Designing a minibinder against a DUF6950 protein

The target is a DUF6950 domain-containing protein from Rhodobacterales, and the sequence used here may be just one domain of it.

Target sequence: MTPVVRLPHWRSALSKCIEEALQRPFEWGQHDCALFAADAVLAMTGVDPAEGWRGRYSTPRGAIRVLRQDGHDDHIAYAEGYLPEVHPARAAMGDIMVVETPEGAALGVVTGAVVAVPGDDGLRFVSRILAFRAFHVPFAGEVV

Starting minibinder, 64 residues: MSKKEKESSAIYLAGKVIIFREMLKNPAFGLSEEQKRVIKRAIKYIKKYITPEHLEKAKKILNQ

Predicted starting complex, target first:
């Protein structure tokens, strides 16, 4: 089991990941909240948590089916399976949070005071006040 | 998380519920229908992780 830990240049890798997604349209199975979170983790750590199911669905029902076949009730349970949960007030840049949106609970990538979430025509930046659970992407050598 | 951290997290989230309920009650906040819907969903989501005791502790902290 390979630990998910940040590479030395994780900040620039994360920034590039966010920049590439800024105007990227939402697309189930290619760019959605679970896959964007996975993209950020992959960029920061070199480990792709979505390797087994990336691109294997194209609809919301398909996403649920694929996650359940992999043993996860939903996208949040999926994140819980590969990242340690931490106090939401302690989440920092690069961590993953659960954010409430008009479409429901989504995963997002913490940039600071806001959380980046894929939207129809690019990233949406949601206030952290609407973020309720946090999953920490560990640093190398960190005691978690 | 440790038991202590889970308890702290729950009280923290309970504080958000108290604030959100006040925002929904007071028309001076000028919330849109979409904003109200998101806040109501947030309350429902958070309530899965808190107890009435967490709400009482959060209320005490917020009234200080």
């Amino acid at each position: 089991m390979t630990p998910v830990v940040r590479l030395p240049h994780w900040r620039s890798a994360l920034s590039k990941c966010i920049e590439e997604a800024l105007q990227r349209p939402f697309e189930w199975g290619q760019h959605d909240c679970a896959l964007f979170a996975a993209d950020a983790v992959l960029a920061m750590t070199g480990v792709d948590p979505a390797e087994g199911w990336r691109g294997r669905y194209s609809t919301p029902r398909g996403a649920i089916r694929v996650l359940r076949q992999d043993g996860h009730d939903d996208h949040i349970a999926y994140a819980e399976g590969y990242l340690p949960e931490v106090h939401p007030a302690r989440a920092a840049m690069g961590d993953i949070m659960v954010v409430e949106t008009p479409e429901g609970a989504a995963l997002g990538v913490v940039t600071g005071a806001v959380v980046a979430v894929p939207g129809d025509d690019g990233l949406r930046f949601v206030s952290r006040i609407l973020a309720f659970r946090a999953f920490h992407v560990p640093f190398a050598g960190e005691v978690v | 998380m440790s038991k202590k951290e889970k308890e702290s997290s729950a009280i923290y989230l309970a504080g958000k519920v108290i604030i959100f309920r006040e925002m929904l009650k007071n028309p001076a906040f000028g919330l849109s229908e979409e904003q109200k819907r998101v806040i109501k969903r947030a309350i429902k989501y958070i309530k899965k992780y808190i107890t009435p005791e967490h709400l009482e502790k959060a209320k005490k902290i917020l009234n200080q």

The site draws on three stretches of the target: E85 to R90, E100 to G104, and R128 to R133. They mix nonpolar side chains, such as L130 and F132, with charged ones, such as R90 and E100. The binder's first helix runs past target H87 toward I129, while its second lies across P102, E100 and F132.

Every structure and every effect on binding described here is a computational prediction, not a measurement. Each candidate makes one or more replacements in the parent sequence, meaning the best design so far, and is compared with it.

1. What happens with S9->V and A42->L together? Binder S9, in helix 1, rests on target H87 and makes a backbone hydrogen bond to it, while A42, in helix 2, touches target E100 and F132. Result: the candidate is predicted to bind more tightly and becomes the parent sequence. V9 lies against H87 and P88, L42 additionally reaches target L130, and binder R41 gains a salt bridge to E100, although binder K16 and F20 leave F132 and M1 leaves H87. The larger nonpolar side chains probably fill the interface better, but neither can be credited alone.

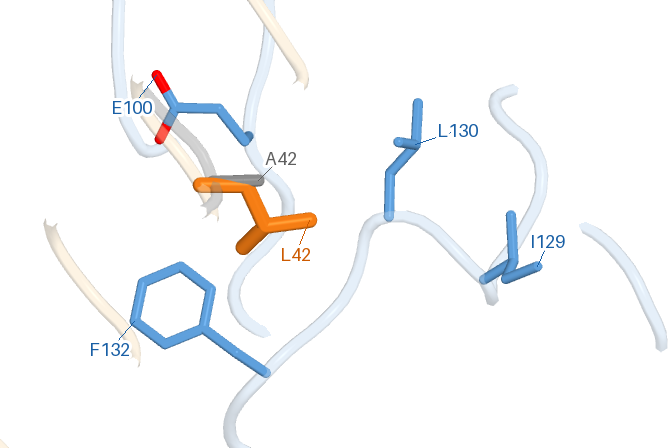
A42->L near target E100, L130 and F132, with the old side chain gray, the new one orange and target residues blue. Only one of the repeated predictions is pictured each time, with dashes for its possible hydrogen bonds; the discussion ignores those that don't recur across predictions.

2. What does M1->V do at the binder's N-terminus, where methionine lies against target E85 and V86? Result: predicted affinity is lower, and the parent sequence stays. V1 only grazes E85, and binder K16 loses its hydrogen bond to the backbone of target A131. Valine may be too short to cover this patch.

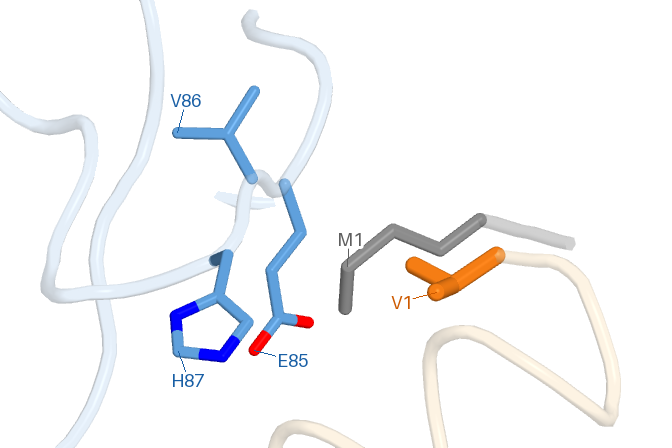
M1->V beside target E85, V86 and H87.

3. Binder E5, in helix 1, forms a salt bridge with target R90. How does E5->Y fare? Result: the candidate is predicted to bind more weakly and is set aside. Y5 meets target V86 and H87 and hydrogen-bonds to the H87 backbone, but the salt bridge goes, as does the bond from binder K16 to target A131. The new contacts apparently do not repay those losses.

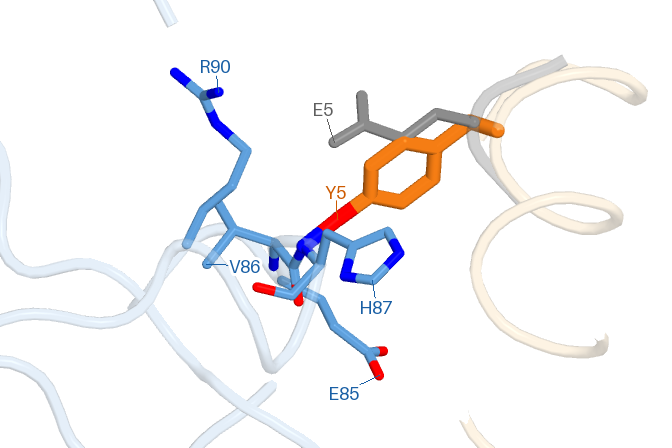
E5->Y among target E85, V86, H87 and R90.

4. What follows from Y45->T, in helix 2, where the binder's tyrosine leans on target E100 and F132? Result: binding is far less likely, by the model, and Y45 stays. The candidate cannot be placed reliably on the target, so its contacts are unknown. A small, polar threonine plausibly offers too little nonpolar surface to F132.

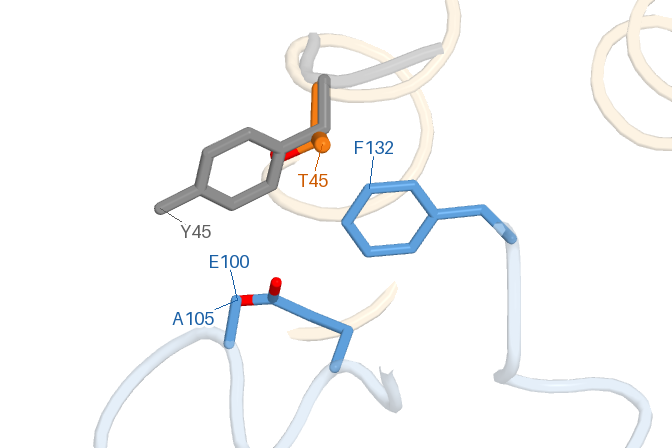
Y45->T laid onto the parent's pose, with target E100, A105 and F132.

5. How do S8->R and Y49->E act together? Binder S8, in helix 1, hydrogen-bonds to target H87, and Y49, in helix 2, brushes target F132 and R133. Result: predicted affinity is much lower, and neither is kept. R8 makes only glancing contact with H87, while E49 finds no lasting partner despite the positive R133 nearby. Losing the serine's hydrogen bond may contribute, but the two effects cannot be separated.

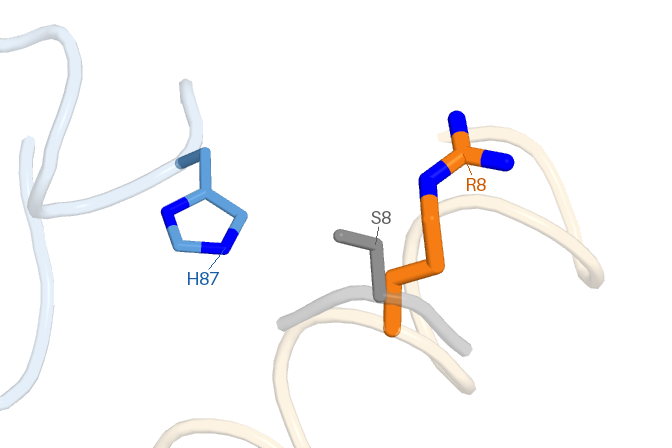
S8->R next to target H87.

6. What about M1->F with Y49->A, changing the binder's contact with target E85 and V86 and its light touch on F132 and R133? Result: the model finds this candidate far less likely to bind, and it is dropped. No dependable bound arrangement emerges, and this pair alone cannot show which replacement is responsible.

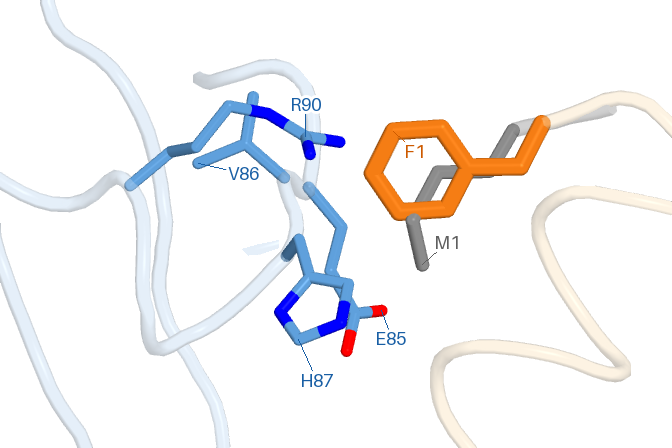
M1->F laid onto the parent's pose, with target E85, V86, H87 and R90.

7. Binder R41, in helix 2, pairs with target E100 and hydrogen-bonds to the backbone of T101 and P102, while binder Y49 skims F132 and R133. What comes of R41->Q with Y49->W? Result: modelled binding is much less likely, so the parent sequence stands. The binder's placement is uncertain. Glutamine removes a charge and tryptophan adds bulk, and either or both could matter.

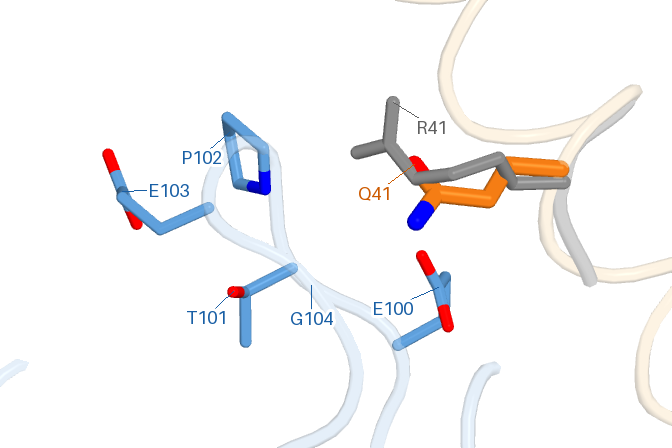
R41->Q laid onto the parent's pose, with target E100 through G104.

8. What does M1->F do alone, at the binder's contact with target E85 and V86? Result: the candidate is predicted to bind more weakly and is not kept. F1 touches the same residues, so the contacts do not explain the decline. It is smaller than in candidate 6, suggesting that Y49->A adds a cost there.

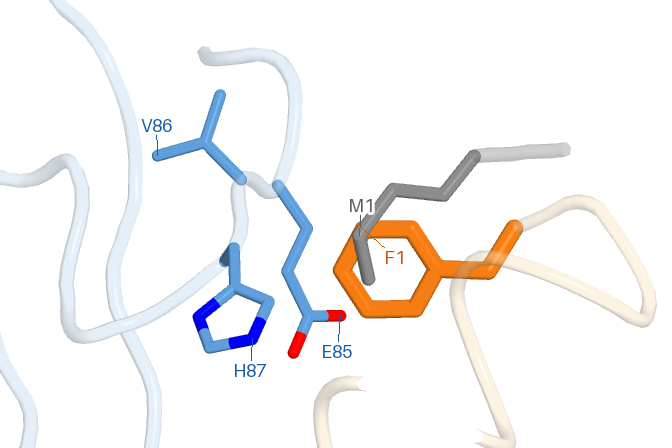
M1->F beside target E85, V86 and H87.

9. Binder K4 sits in helix 1 without a regular partner on the target. What is the effect of K4->S? Result: predicted affinity is about the same, and K4 stays. Serine does not engage the target either, which probably explains why the change in length and charge matters little.

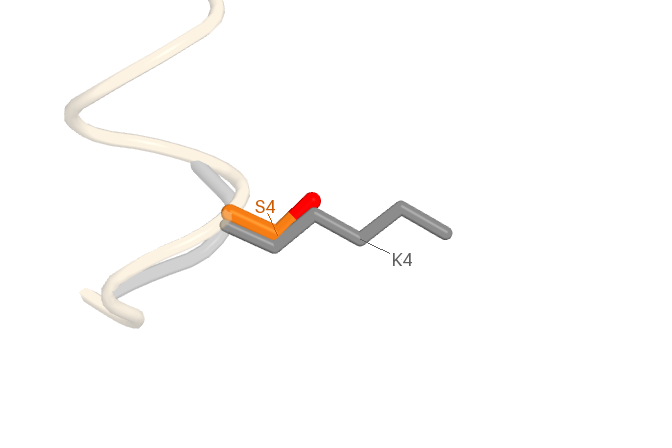
K4->S, with no target residue close enough to draw.

10. How does the binder respond to E5->D, Y12->F and L42->A? Its E5 pairs with target R90, Y12 in helix 1 covers target H87, P88 and A89, and L42 meets target E100, L130 and F132. Result: it is far less likely to bind, by the model, and all three are discarded. There is no trustworthy bound structure to inspect. Each replacement trims a contacting side chain, so several losses may add up.

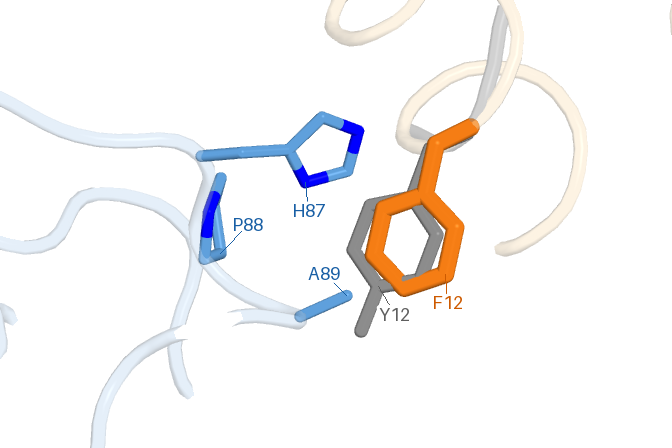
Y12->F laid onto the parent's pose, with target H87, P88 and A89.

11. What happens with R41->N, given the binder arginine's salt bridge to target E100 and hydrogen bonds to the T101 and P102 backbone? Result: predicted binding is essentially unchanged, and the parent sequence keeps R41. N41 still rests against E100 but makes none of those polar links. They seem dispensable here, perhaps because water competes for such groups and leaves little net gain.

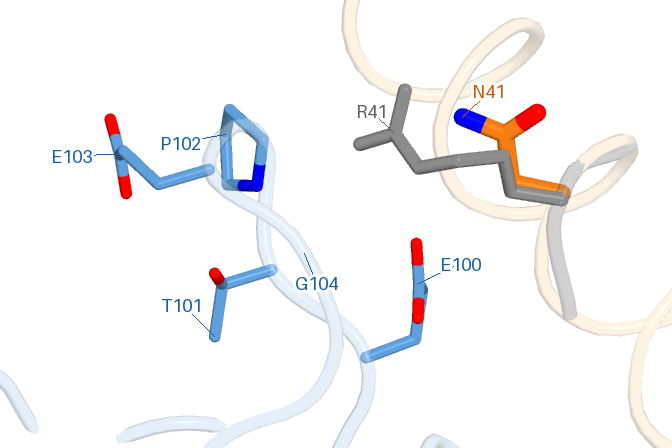
R41->N facing target E100 through G104.

12. Where do M1->W and Y49->Q lead? Binder M1 lies on target E85 and V86, and Y49 just reaches target F132 and R133. Result: the candidate is predicted to bind about as tightly as the parent sequence, which stays. W1 keeps methionine's contacts and adds a hydrogen bond to the E85 backbone, while Q49 has no settled contact. That bond might help tryptophan where phenylalanine falls short, though the two replacements could also offset each other.

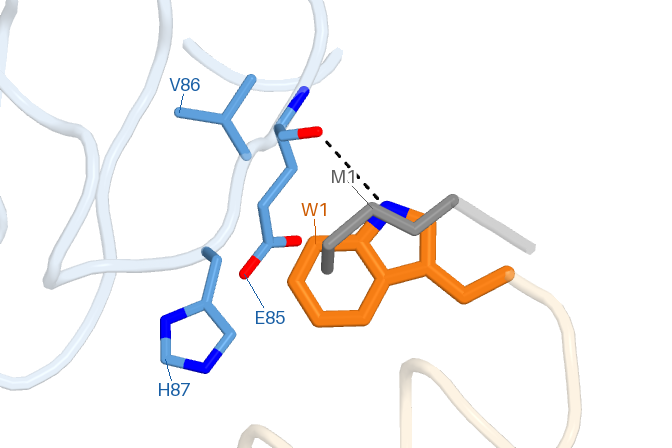
M1->W beside target E85, V86 and H87.

13. Binder K16, in helix 1, hydrogen-bonds to the backbone of target I129 and A131, and binder R41 engages E100, T101 and P102. What do K16->Y and R41->H bring? Result: the model makes binding far less likely, and neither is carried forward. The complex is too uncertain to read. Lysine's flexible, amine-tipped chain suits backbone carbonyls, and position 41 tolerates asparagine, so suspicion falls on K16->Y, though histidine is not cleared.

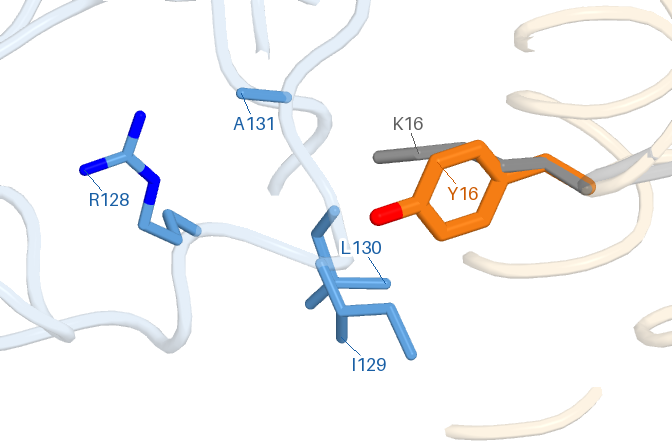
K16->Y laid onto the parent's pose, with target R128 through A131.

14. How does Y12->L fare, where the binder's ring spans target H87, P88 and A89? Result: this candidate is much less likely to bind, by the model, and Y12 stays. No reliable placement is found. Flat aromatic rings fit well against histidine and proline, and branched leucine probably cannot supply the same surface. It also lacks tyrosine's hydroxyl.

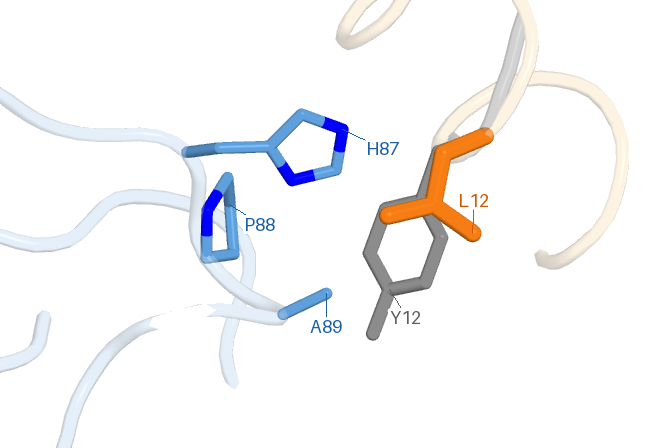
Y12->L laid onto the parent's pose, with target H87, P88 and A89.

15. What do E5->D and Y12->F do with binder L42 left in place? The original side chains meet target R90 and the H87 to A89 patch, respectively. Result: predicted affinity is far lower, and the pair is rejected. F12 preserves the ring's contacts, but D5 no longer holds on to the target. Aspartate may be too short to reach R90, although a role for the missing hydroxyl cannot be excluded.

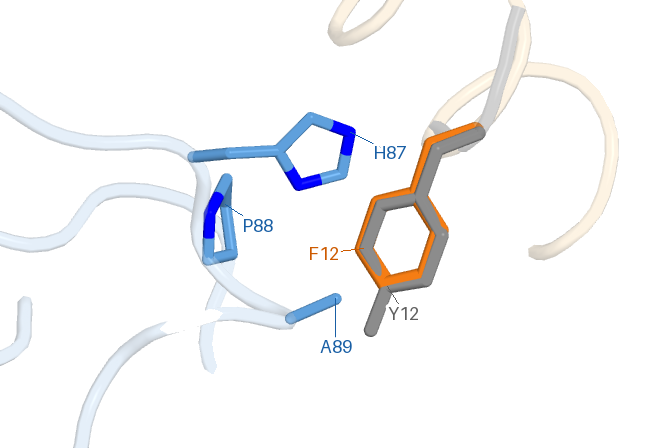
Y12->F against target H87, P88 and A89.

16. Binder L13, in helix 1, touches target F132, and binder E34, in helix 2, touches target P102. What is the effect of L13->F with E34->Q? Result: computed binding is far less likely, and the parent sequence is retained. The model cannot settle how the chains meet. Phenylalanine might crowd F132, or the lost negative charge might matter.

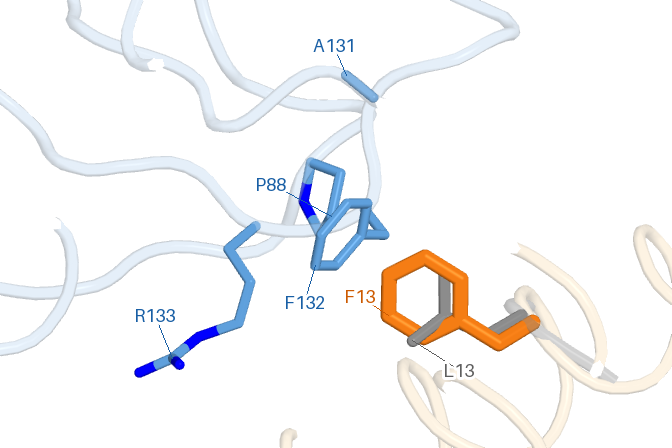
L13->F near target P88, A131, F132 and R133.

17. What does Y49->R do, where the binder's tyrosine lightly touches target F132 and R133? Result: the candidate is predicted to bind much more tightly and becomes the parent sequence. R49 has no persistent target contact. Binder F20 gains target L130 and binder K16 loses its bond to A131, but both shifts also occur in candidate 3, where predicted affinity falls. The contacts do not explain this gain.

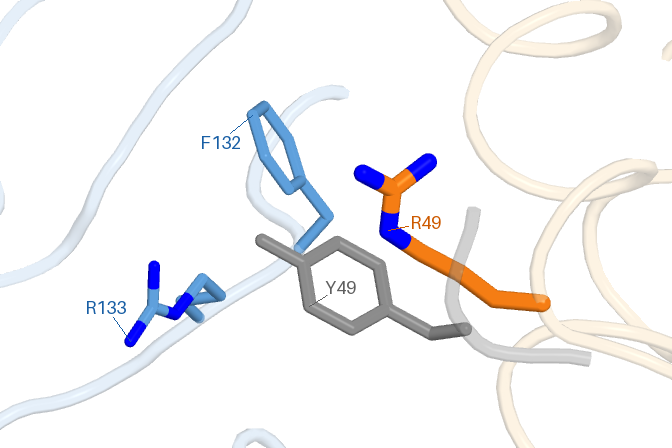
Y49->R near target F132 and R133.

18. Binder Q35, in helix 2, makes no sustained contact with the target. What follows from Q35->E? Result: predicted affinity stays roughly level, and the parent sequence is unchanged. E35 also lacks a target partner, so the added charge appears to matter little.

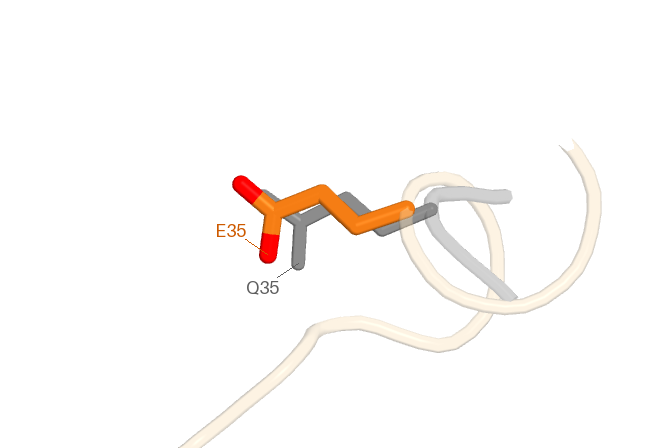
Q35->E, with no target residue near enough to show.

19. How do A28->S, Q35->E and Y45->I act together? Binder A28, in the loop between helices 1 and 2, and Q35 have no stable target contacts, while Y45 now rests on target F132. Result: predicted affinity is higher, and all three enter the parent sequence. S28 and E35 remain unengaged, and I45 keeps the F132 contact. Binder K16 regains its bond to A131 and settles against I129, and binder R41 picks up a hydrogen bond to the P102 backbone. Isoleucine branches like the threonine of candidate 4 but is larger and nonpolar, which may suit F132. Still, the parents differ, and although Q35->E is neutral alone, neither of the other replacements is isolated.

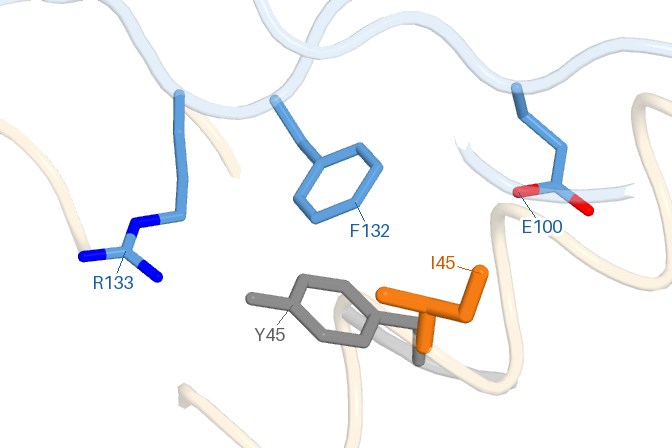
Y45->I near target E100, F132 and R133.

Candidate 19 is the best design overall and is predicted to bind much more tightly than the start. It carries S9->V, A28->S, Q35->E, A42->L, Y45->I and Y49->R.

Final sequence: MSKKEKESVAIYLAGKVIIFREMLKNPSFGLSEEEKRVIKRLIKIIKKRITPEHLEKAKKILNQ

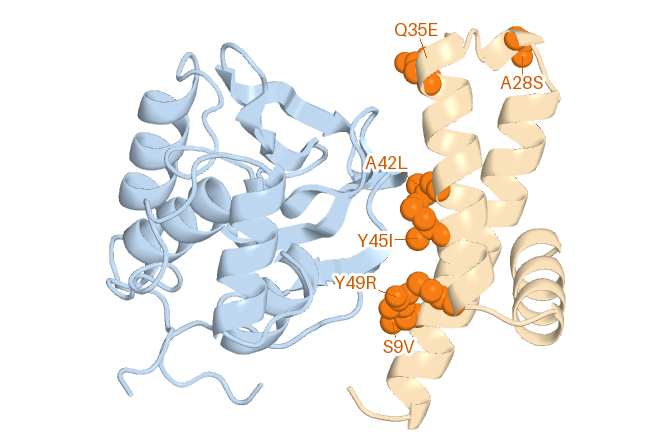
The whole final complex, with the target pale blue, the binder pale orange and side chains that differ from the start as orange spheres.

What does this target want from a binder? Along helix 1, the predictions favor glutamate at position 5 to reach target R90 and tyrosine at 12 to cover H87, P88 and A89. The best design also keeps serine at 8 for a hydrogen bond to H87 and lysine at 16 for the I129 and A131 backbone, though both are tested only alongside other changes. Valine at 9, against H87 and P88, is favored together with leucine at 42. At position 1, methionine is preferred to valine or phenylalanine.

Around target F132, the predictions favor nonpolar side chains, supplied by binder L13, L42 and I45. Position 41 accepts arginine or asparagine against target E100. Arginine is strongly favored at 49 for reasons that remain unclear, since in the final complex it lies against target R133 despite their like charges.

The predictions argue against tyrosine at binder position 5, leucine at 12 and threonine at 45. They also disfavor pairs that look conservative, namely E5->D with Y12->F and L13->F with E34->Q, which suggests that this site is sensitive to the reach and shape of a side chain as well as its chemical class.